Scientist: The target is a putative lipoprotein from Staphylococcaceae, possibly a single domain of it: MKKWCVLLLSIMFLLAACGQKYDTEINEVTKLEKADRDNSKKVDRKNSNFYVYEGGNVIVMSYQSLAGGTSIRSHLYKKNETTDKYEEDRNINAKKYMKNNEPDYKEENLKE

The starting antibody Fv, numbered sequentially along each chain, is: VH: EVTLKESGPALVKPTQTLTLTCTFSGFSLSTSGMAVGWIRQPPGKALEWLANIYSDDEKAYNPSLKNRLTISKDTSKNQVVLTMTNMDPVDTATYYCARTRYSSFDVWGQGTMVTVSS VL: DIQMTQSPSSLSASVGDRVTITCLASEDIIGYLAWYQQKPGKAPKLLIYAASHLQSGVPSRFSGSGSGTDYTLTISSLQPEDFATYYCQQTVYKPRTFGGGTKVEIK

Predicted complex (target, then binder):
């Protein structure tokens, strides 16, 4: 028996026991987006994409614009180091950031 | 030093439109994470949030008042304007503007009392 | 709308007393809670943001705690300038709702 197979199974158990990665952070960002937008009733997790960067310090949320019908809105949230709460960084172009950075994690719920 | 000051009429007749101006200094609404909001307080009653406007011109309104409220900004003048249509005596309140930070209102204007009466 | 229920609606206390005010949200607000102090004829003043973080210039006798739906403002040793009305506010749902207030009066 290989000791590494036992170790890999133990790691897989820990990951499964921890649940979904970034679940709490994604829910937090979703609530913030809904609170800050006037057309918030269709802004929800199940209809959005999430891209997590820098170990959770940056999250980009993308969803379809209700006004445009086909255009994608993307907004960037940074974790505040003092509060451990997210705040939108409206000075960073979220789409440019996504092009220039690789996410640590993604959850993609948008339909084509 | 960050300051905000409300200006507008002290007396408004029923059905008229209220226009309030918030003039602020010590910060720019073009700075990330900044917003200005409006909150009102009827005499002896609790605070009620009305609207926010953000640095990227996004807006959020209290849904119960959305049909009556318009918020706008003029960043070159450091001003935010709130318009509220179809005023009624129940809208009599002190109206505050305030800056948001950390999702909270960290600096408030002194408030302006608006009385709605014939 | 998220209802914010403050308790008590009023209380009487003496200088030096420990004062505790509670705020109950109708749904999980995940620590997006502010506390404000308001004196008669004055604008509200931010005391606590993000449930437990002290605003700059606020005395350390003020503290906030809680999570989920249950939040608490504590004044560890009441001072004469602390007689005021206190409001909580949730800042994560629209509309951003305030509690009904707690009036702290001199005994």
């Amino acid at each position: 028996m290989k000791k590494w197979c036992v170790l890999l199974l133990s790691i897989m158990f820990l990951l499964a026991a921890c649940g979904q990665k970034y679940d709490t952070e994604i829910n937090e960002v979703t609530k913030l987006e809904k609170a800050d937008r006037d057309n918030s009733k269709k802004v929800d997790r199940k209809n959005s994409n999430f891209y997590v960067y820098e170990g959770g310090n940056v999250i980009v949320m993308s969803y379809q614009s209700l006004a445009g019908g086909t255009s994608i809105r993307s907004h960037l949230y940074k974790k505040n180091e003092t509060t451990d709460k997210y705040e939108e960084d409206r000075n960073i172009n979220a789409k440019k950031y996504m092009k220039n950075n690789e996410p640590d994690y993604k959850e993609e719920n948008l339909k084509e | 030093e960050v300051t905000l000051k409300e200006s507008g009429p002290a007396l408004v007749k029923p059905t008229q439109t209220l226009t309030l101006t918030c003039t602020f200094s010590g910060f720019s609404l073009s700075t990330s994470g900044m917003a200005v909001g409006w909150i009102r307080q009827p005499p002896g009653k609790a605070l009620e949030w009305l609207a926010n406007i953000y640095s990227d011109d996004e807006k959020a309104y209290n849904p119960s008042l959305k049909n009556r409220l318009t918020i706008s900004k003029d960043t070159s003048k450091n001003q935010v304007v709130l318009t509220m249509t179809n005023m009624d005596p129940v809208d009599t309140a002190t109206y505050y503007c305030a800056r948001t930070r950390y999702s909270s209102f960290d600096v408030w204007g002194q408030g302006t009392m608006v009385t709605v009466s014939s | 709308d998220i209802q914010m229920t403050q308790s008590p609606s009023s209380l009487s206390a003496s200088v030096g007393d420990r004062v505790t005010i509670t705020c109950l949200a109708s749904e999980d607000i995940i620590g997006y809670l502010a506390w404000y102090q308001q004196k008669p004829g004055k604008a509200p003043k931010l005391l606590i943001y993000a449930a437990s973080h002290l605003q700059s210039g606020v005395p350390s006798r003020f503290s906030g705690s809680g999570s989920g739906t249950d939040y608490t403002l504590t004044i560890s040793s009441l001072q004469p300038e602390d007689f005021a009305t206190y409001y909580c506010q949730q800042t994560v749902y629209k509309p951003r709702t305030f509690g009904g207030g707690t009036k702290v009066e001199i005994k």

Colleague: All structures and binding outcomes here are computed predictions, and none comes from an assay.

Scientist: What does LC G31T + LC A50Q + LC V92F do? I mark binder residues HC or LC and leave the target's unmarked. LC G31 grazes K85, LC A50 rests on T83, and LC V92 lies against K31.

Colleague: Predicted binding is far weaker, so the start remains the working design. No reliable pose emerges, and the contacts cannot tell us which mutation is responsible.

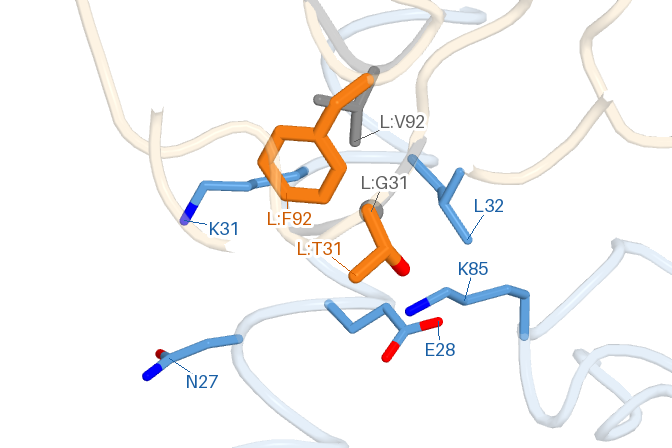
LC V92F and LC G31T are overlaid on the earlier pose, with old side chains gray, new ones orange, and target N27, E28, K31, L32 and K85 blue. In every panel, a dashed line is a polar contact in that particular model; the discussion ignores those that don't recur across predictions.

Scientist: How about HC G33N + HC E58D + LC H53V? HC G33 skims E88, HC E58 contacts R37 and pairs with R73, and LC H53 touches T82 and T83, hydrogen-bonding to the T82 backbone.

Colleague: This mutant is predicted to bind better and becomes the working design. HC N33 hydrogen-bonds to the R90 backbone and to D89, which HC S32 releases. HC D58 forms salt bridges with R37 and R90, while LC V53 keeps only T83. The added polar contacts plausibly help, though no mutation is isolated.

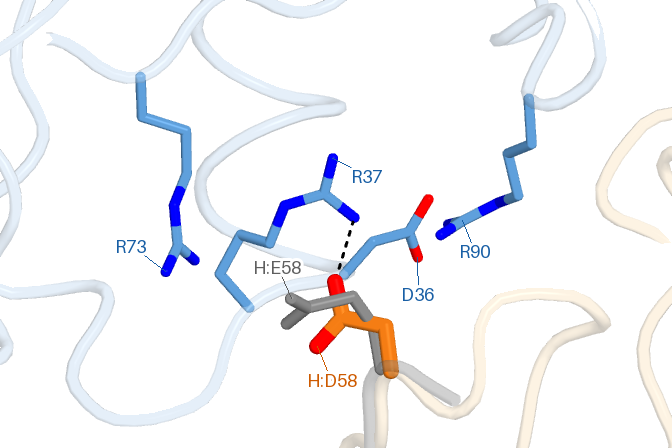
HC E58D is shown with target D36, R37, R73 and R90.

Scientist: And HC S55L + LC A50Q + LC V92F? HC S55 hardly reaches R90, while LC A50 and LC V92 still meet T83 and K31.

Colleague: It is inferior by the score and is dropped. LC Q50 hydrogen-bonds to N80, T83 and E87, HC L55 engages N91, and LC F92 covers K31 and L32. But the pose shifts, parting HC Y54 from D36 and costing HC D56 its packing against R90, which may outweigh those gains.

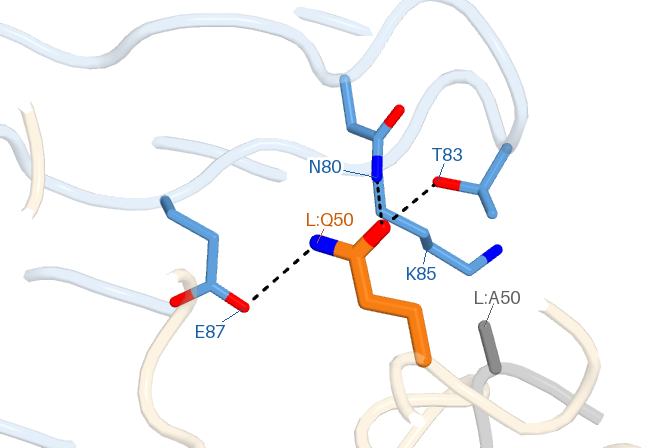
LC A50Q is shown with target N80, T83, K85 and E87.

Scientist: What of HC N33R + HC K59R? HC N33, in CDR-H1, bonds to D89 and R90, and HC K59 only brushes D36, R37 and D38.

Colleague: The pair is predicted to impair binding severely, and neither is kept. There is no dependable pose. Arginine may be too long for the asparagine's site, but that is conjecture.

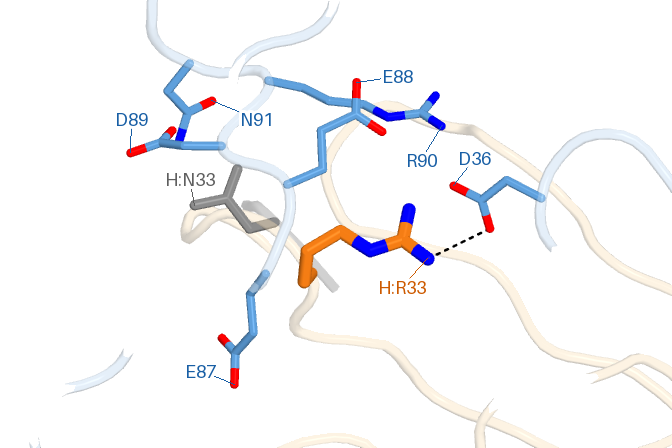
HC N33R appears beside target D36 and E87 through N91.

Scientist: Consider HC D56N + LC Y49M + LC Y93F. HC D56 pairs with R90 but sits near the like-charged E88. Framework residue LC Y49 touches T83, and LC Y93 touches K31.

Colleague: Predicted binding is stronger, and all three enter the working design. HC N56 stays against R90 and hydrogen-bonds to its backbone, LC M49 keeps T83, and LC F93 reaches both K31 and A35. HC S55 gains a bond to N91, although HC D58 loses R37. A neutral amide may relieve repulsion from E88, but the credit could be shared.

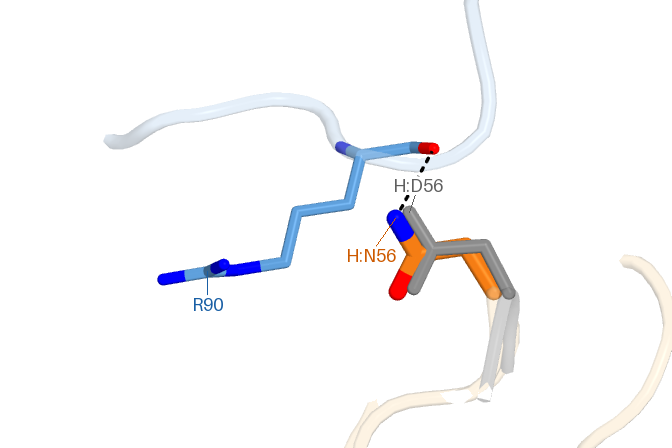
HC D56N is shown with target R90, the old binder overlaid on the new pose.

Scientist: What happens with LC Y32G alone? This CDR-L1 tyrosine lies against E28, L32 and K85, and hydrogen-bonds to E28 and the Y86 backbone.

Colleague: The mutant is predicted to bind far worse, so tyrosine stays. Glycine makes no lasting contact, and neighboring backbone bonds to K31 and K85 disappear. The ring and its hydroxyl probably anchor the loop across the target's helix and strand, which glycine has no side chain to do.

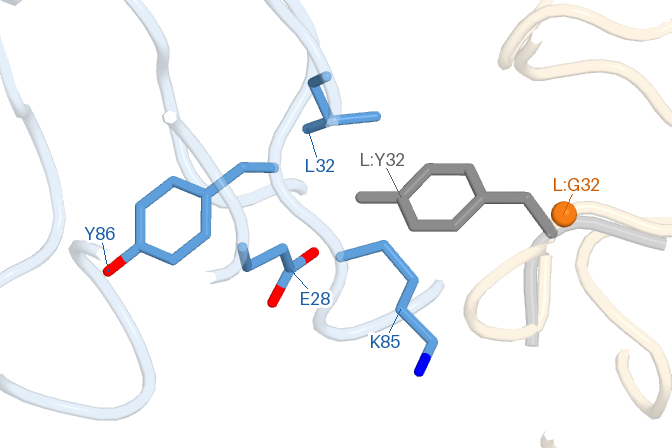
LC Y32G is shown with target E28, L32, K85 and Y86.

Scientist: And LC D28G, in the same loop? The aspartate holds K31 through a salt bridge and a backbone hydrogen bond.

Colleague: That is predicted to impair binding, and aspartate is retained. Both contacts vanish. Losing the charge pair is a likely cost, and glycine may also loosen the loop.

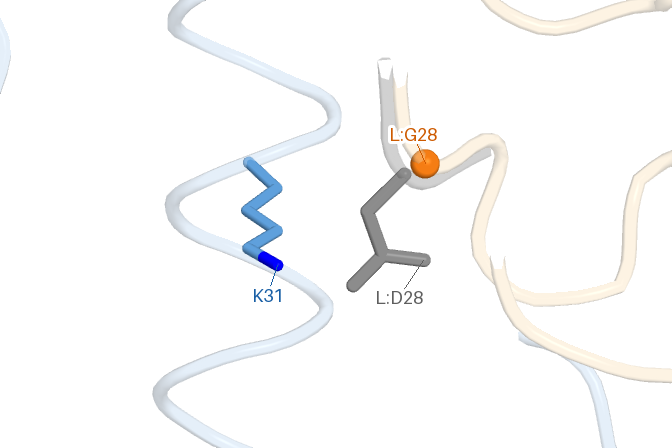
LC D28G appears beside target K31.

Scientist: How does HC Y54L + LC I30E + LC Y32L fare? HC Y54 leans on R90, LC I30 touches K31 and bonds to K85 through its backbone, and LC Y32 spans helix and strand.

Colleague: It is far inferior by the score and is discarded, with no trustworthy pose. Leucine cannot supply the hydrogen bonds of LC Y32, and LC E30 might repel E28, but the effects cannot be separated.

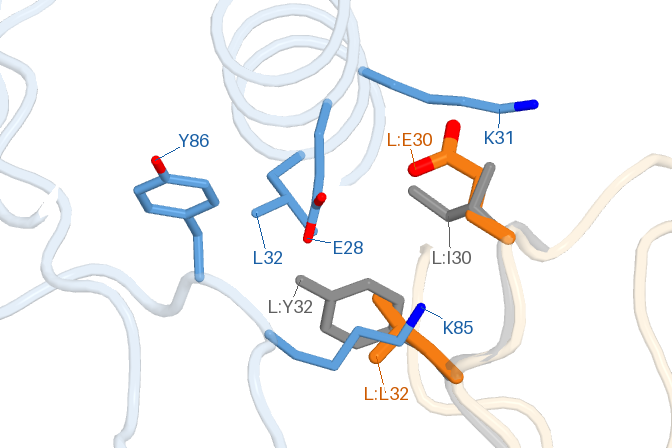
LC Y32L and LC I30E are overlaid on the earlier pose near target E28, K31, L32, K85 and Y86.

Scientist: What about LC Y32E by itself, replacing the ring that meets E28, L32, K85 and Y86?

Colleague: Predicted binding is much weaker, and the working design stands. No convincing pose is found. Glutamate could in principle pair with K85, but it probably suffers from facing E28 and offering little nonpolar surface to L32.

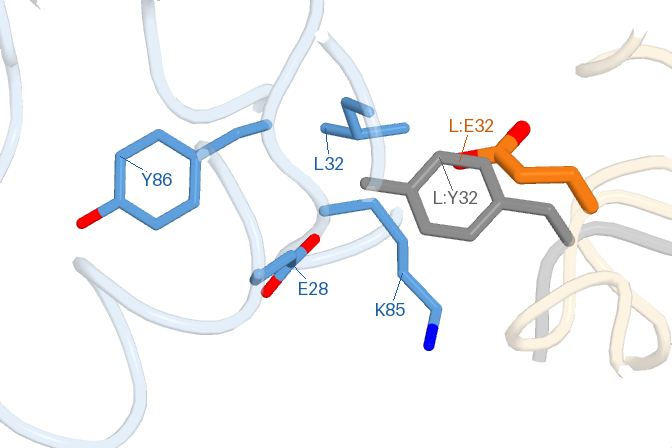
LC Y32E is shown with target E28, L32, K85 and Y86.

Scientist: Take HC Y54Q + LC K94H. HC Y54 rests against R90, and LC K94, in CDR-L3, forms a salt bridge with D38.

Colleague: This one is predicted to bind much worse and is set aside. Its placement is uncertain. Glutamine lacks a flat face for arginine to lie on, and histidine is shorter than lysine and mostly neutral, so either could hurt.

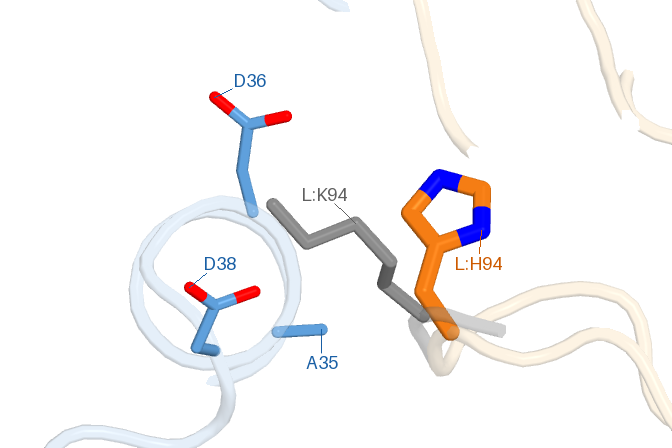
LC K94H appears with target A35, D36 and D38.

Scientist: And HC Y54I + HC Y102R + LC D28T? HC Y54 contacts R90, HC Y102 in CDR-H3 covers N80 and T83, and LC D28 pairs with K31.

Colleague: Together they are predicted to impair binding greatly, so none carries forward. With no reliable pose, I can only suspect the combined loss of two aromatic rings and a charge pair.

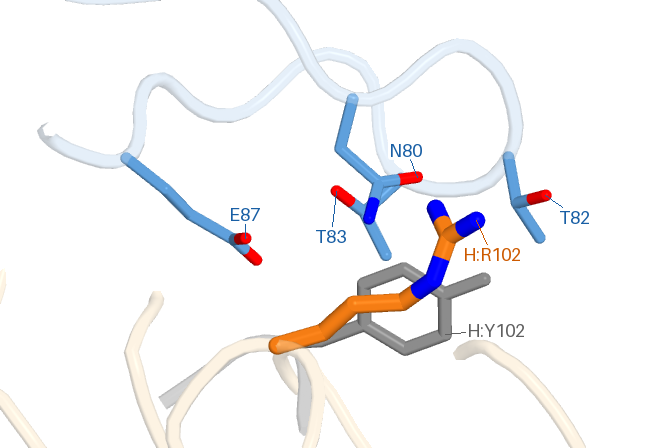
HC Y102R is shown with target N80, T82, T83 and E87.

Scientist: What does LC F93I do? The phenylalanine lies against K31 and A35 on the target's helix.

Colleague: Predicted binding is weaker, so phenylalanine stays. Isoleucine keeps A35 but loses K31, and the salt bridge from LC D28 to K31 goes too. Being hydrophobic seems insufficient here, since tyrosine and phenylalanine both reach K31 and the shorter, branched chain does not.

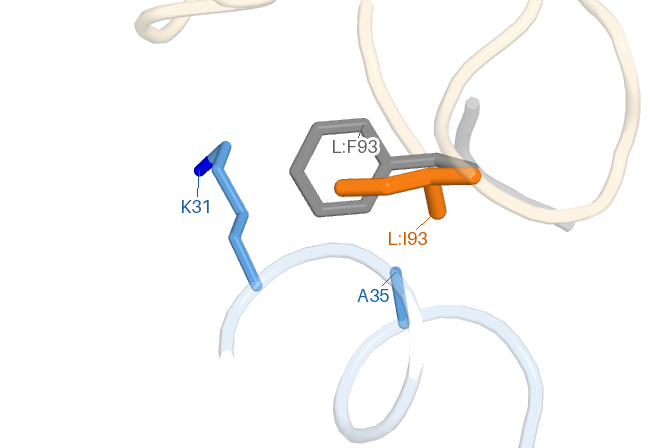
LC F93I appears beside target K31 and A35.

Scientist: How about HC S55H + LC G31E + LC Y32M? HC S55 hydrogen-bonds to N91, LC G31 grazes K85, and LC Y32 holds E28, L32, K85 and Y86.

Colleague: By the score it is far inferior, and it is not kept. No clear pose emerges. Methionine has neither ring nor hydroxyl, which fits the other LC Y32 replacements, although the accompanying mutations may contribute.

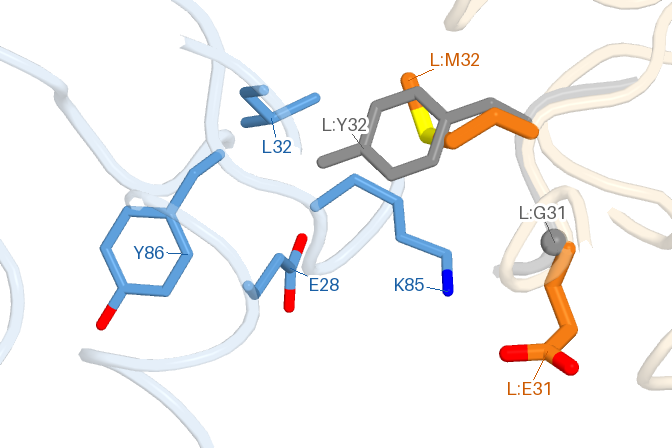
LC Y32M and LC G31E are overlaid on the earlier pose near target E28, L32, K85 and Y86.

Scientist: Consider HC Y102L + LC K94D. The tyrosine touches N80 and T83, and the lysine pairs with D38.

Colleague: Binding is predicted to be far weaker, so both are rejected. HC L102 keeps only N80, LC D94 has no stable contact, and LC R96 loses its salt bridge with D36. Reversing a charge beside the acidic D36 and D38 is a plausible cause, though it is not tested alone.

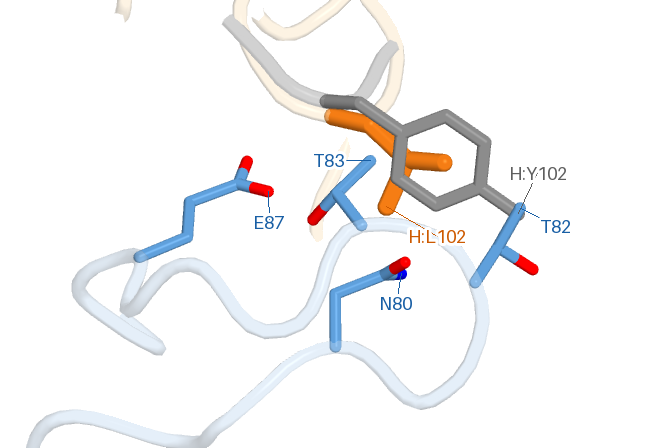
HC Y102L is shown with target N80, T82, T83 and E87.

Scientist: And LC P95N? This CDR-L3 proline has no persistent contact with the target.

Colleague: It is predicted to improve binding and joins the working design. Asparagine makes no steady contact either, but LC E27 now hydrogen-bonds to N39, and LC K94 to the D36 backbone. Meanwhile the salt bridges to K31, D36 and D38 are lost, so the contacts do not readily explain the gain. Removing proline may let the loop settle differently.

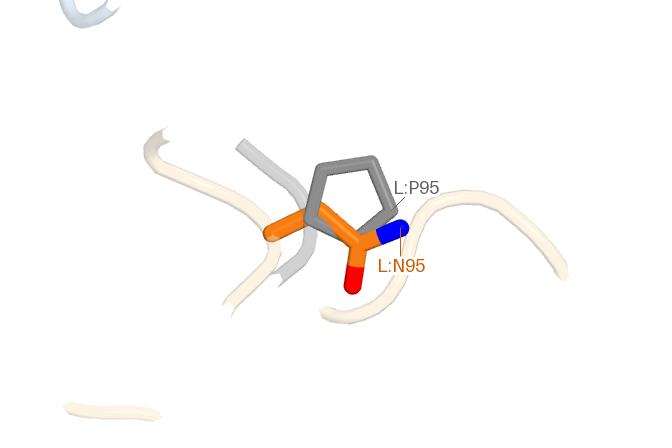
LC P95N is shown with no target residue near enough to draw.

Scientist: What of HC S103R + LC V92F? HC S103 bonds to E87 through its backbone, and LC V92 now only skims K31, L32 and A35.

Colleague: The mutant is superior by the score and becomes the working design. HC R103 lies against E87, and LC F92 settles onto K31, L32 and A35. LC K94 regains D38, while LC D28 loses its backbone bond to K31. Fuller coverage of the helix and positive charge near E87 may both help. LC V92F also appears in two rejected mutants, so its own contribution is uncertain.

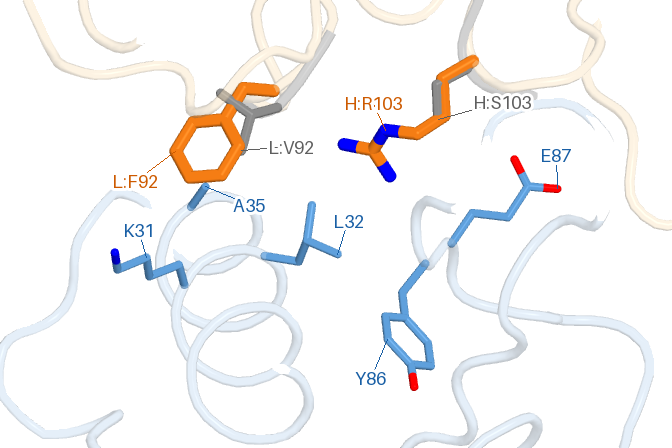
LC V92F and HC S103R appear with target K31, L32, A35, Y86 and E87.

Scientist: How does HC S55G + HC D58G + LC I30V fare? HC S55 bonds to N91, HC D58 pairs with R90, and LC I30 contacts K31 and K85.

Colleague: It is predicted to bind far worse and is dropped. HC G55 scarcely reaches N91, HC G58 loses R90, and LC V30 keeps its backbone bond to K85 but leaves K31. Each shortened side chain gives up a contact, and the losses probably add up.

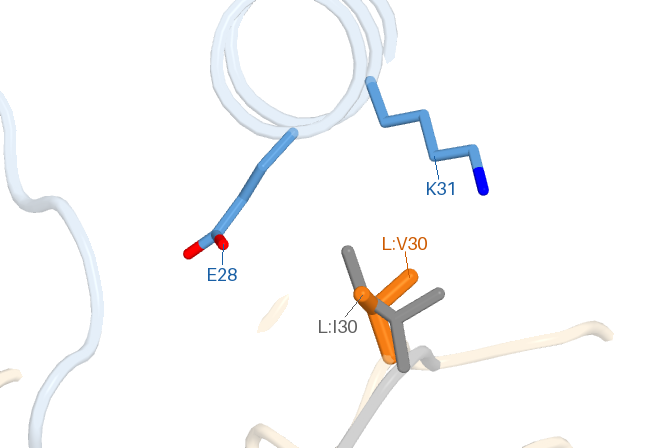
LC I30V is shown with target E28 and K31.

Scientist: And HC N33G + HC Y102S + LC F92L? HC N33 engages E88 through N91, HC Y102 covers N80, T82 and T83, and LC F92 covers K31, L32 and A35.

Colleague: Predicted binding is about unchanged, and the working design stays. HC G33 loses its contacts, but HC S32 picks up D89, HC S102 hydrogen-bonds to N80, and LC L92 keeps the same helix contacts. These substitutes may compensate, or opposing effects may cancel.

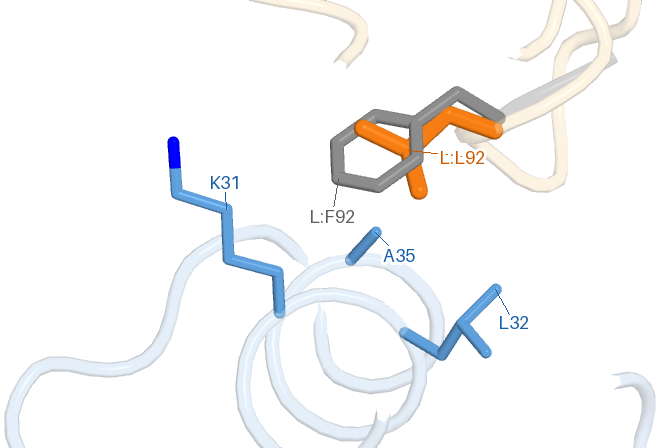
LC F92L appears beside target K31, L32 and A35.

Scientist: Which design comes out best overall?

Colleague: The one carrying HC G33N + HC D56N + HC E58D + HC S103R + LC Y49M + LC H53V + LC V92F + LC Y93F + LC P95N. It is predicted to bind far better than the start, with a confidently modelled interface: VH: EVTLKESGPALVKPTQTLTLTCTFSGFSLSTSNMAVGWIRQPPGKALEWLANIYSNDDKAYNPSLKNRLTISKDTSKNQVVLTMTNMDPVDTATYYCARTRYRSFDVWGQGTMVTVSS VL: DIQMTQSPSSLSASVGDRVTITCLASEDIIGYLAWYQQKPGKAPKLLIMAASVLQSGVPSRFSGSGSGTDYTLTISSLQPEDFATYYCQQTFFKNRTFGGGTKVEIK

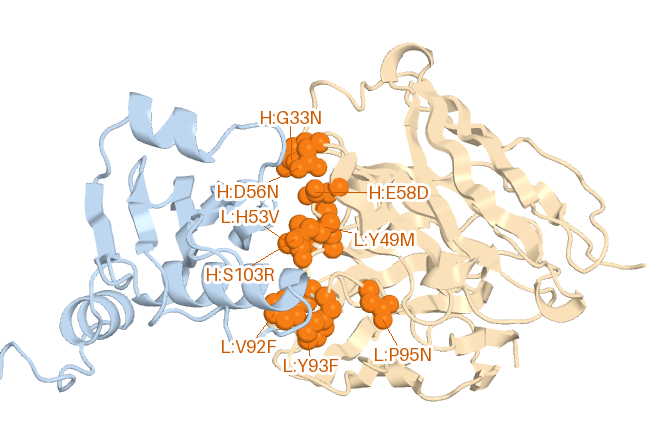
The whole final complex shows the target in pale blue and the binder in pale orange, with side chains that differ from the start as orange spheres.

Scientist: So what does this target want from a binder?

Colleague: The predictions most clearly favor tyrosine at LC 32, joining E28 and L32 on the helix to K85 and Y86 on the strand. Along K31, L32 and A35, they favor an aromatic ring at LC 93 and, less certainly, a large hydrophobic residue at LC 92. Asparagine is preferred to proline at LC 95, apparently indirectly. Aspartate is preferred to glycine at LC 28, although its K31 contacts do not persist in the final model.

Evidence from combined mutations is softer. It favors lysine at LC 94 facing D38, arginine at HC 103 beside E87, and a CDR-H2 that meets R90 and N91 with aromatic HC Y54, small polar HC S55, neutral HC N56 and acidic HC D58. HC 33 and HC 102 seem to tolerate some change.

The predictions argue against replacing LC Y32, placing acidic residues beside E28 or D38, and trimming contacting side chains in CDR-H2 to glycine. Extra hydrogen bonds need not strengthen predicted binding when the pose shifts and other contacts are lost.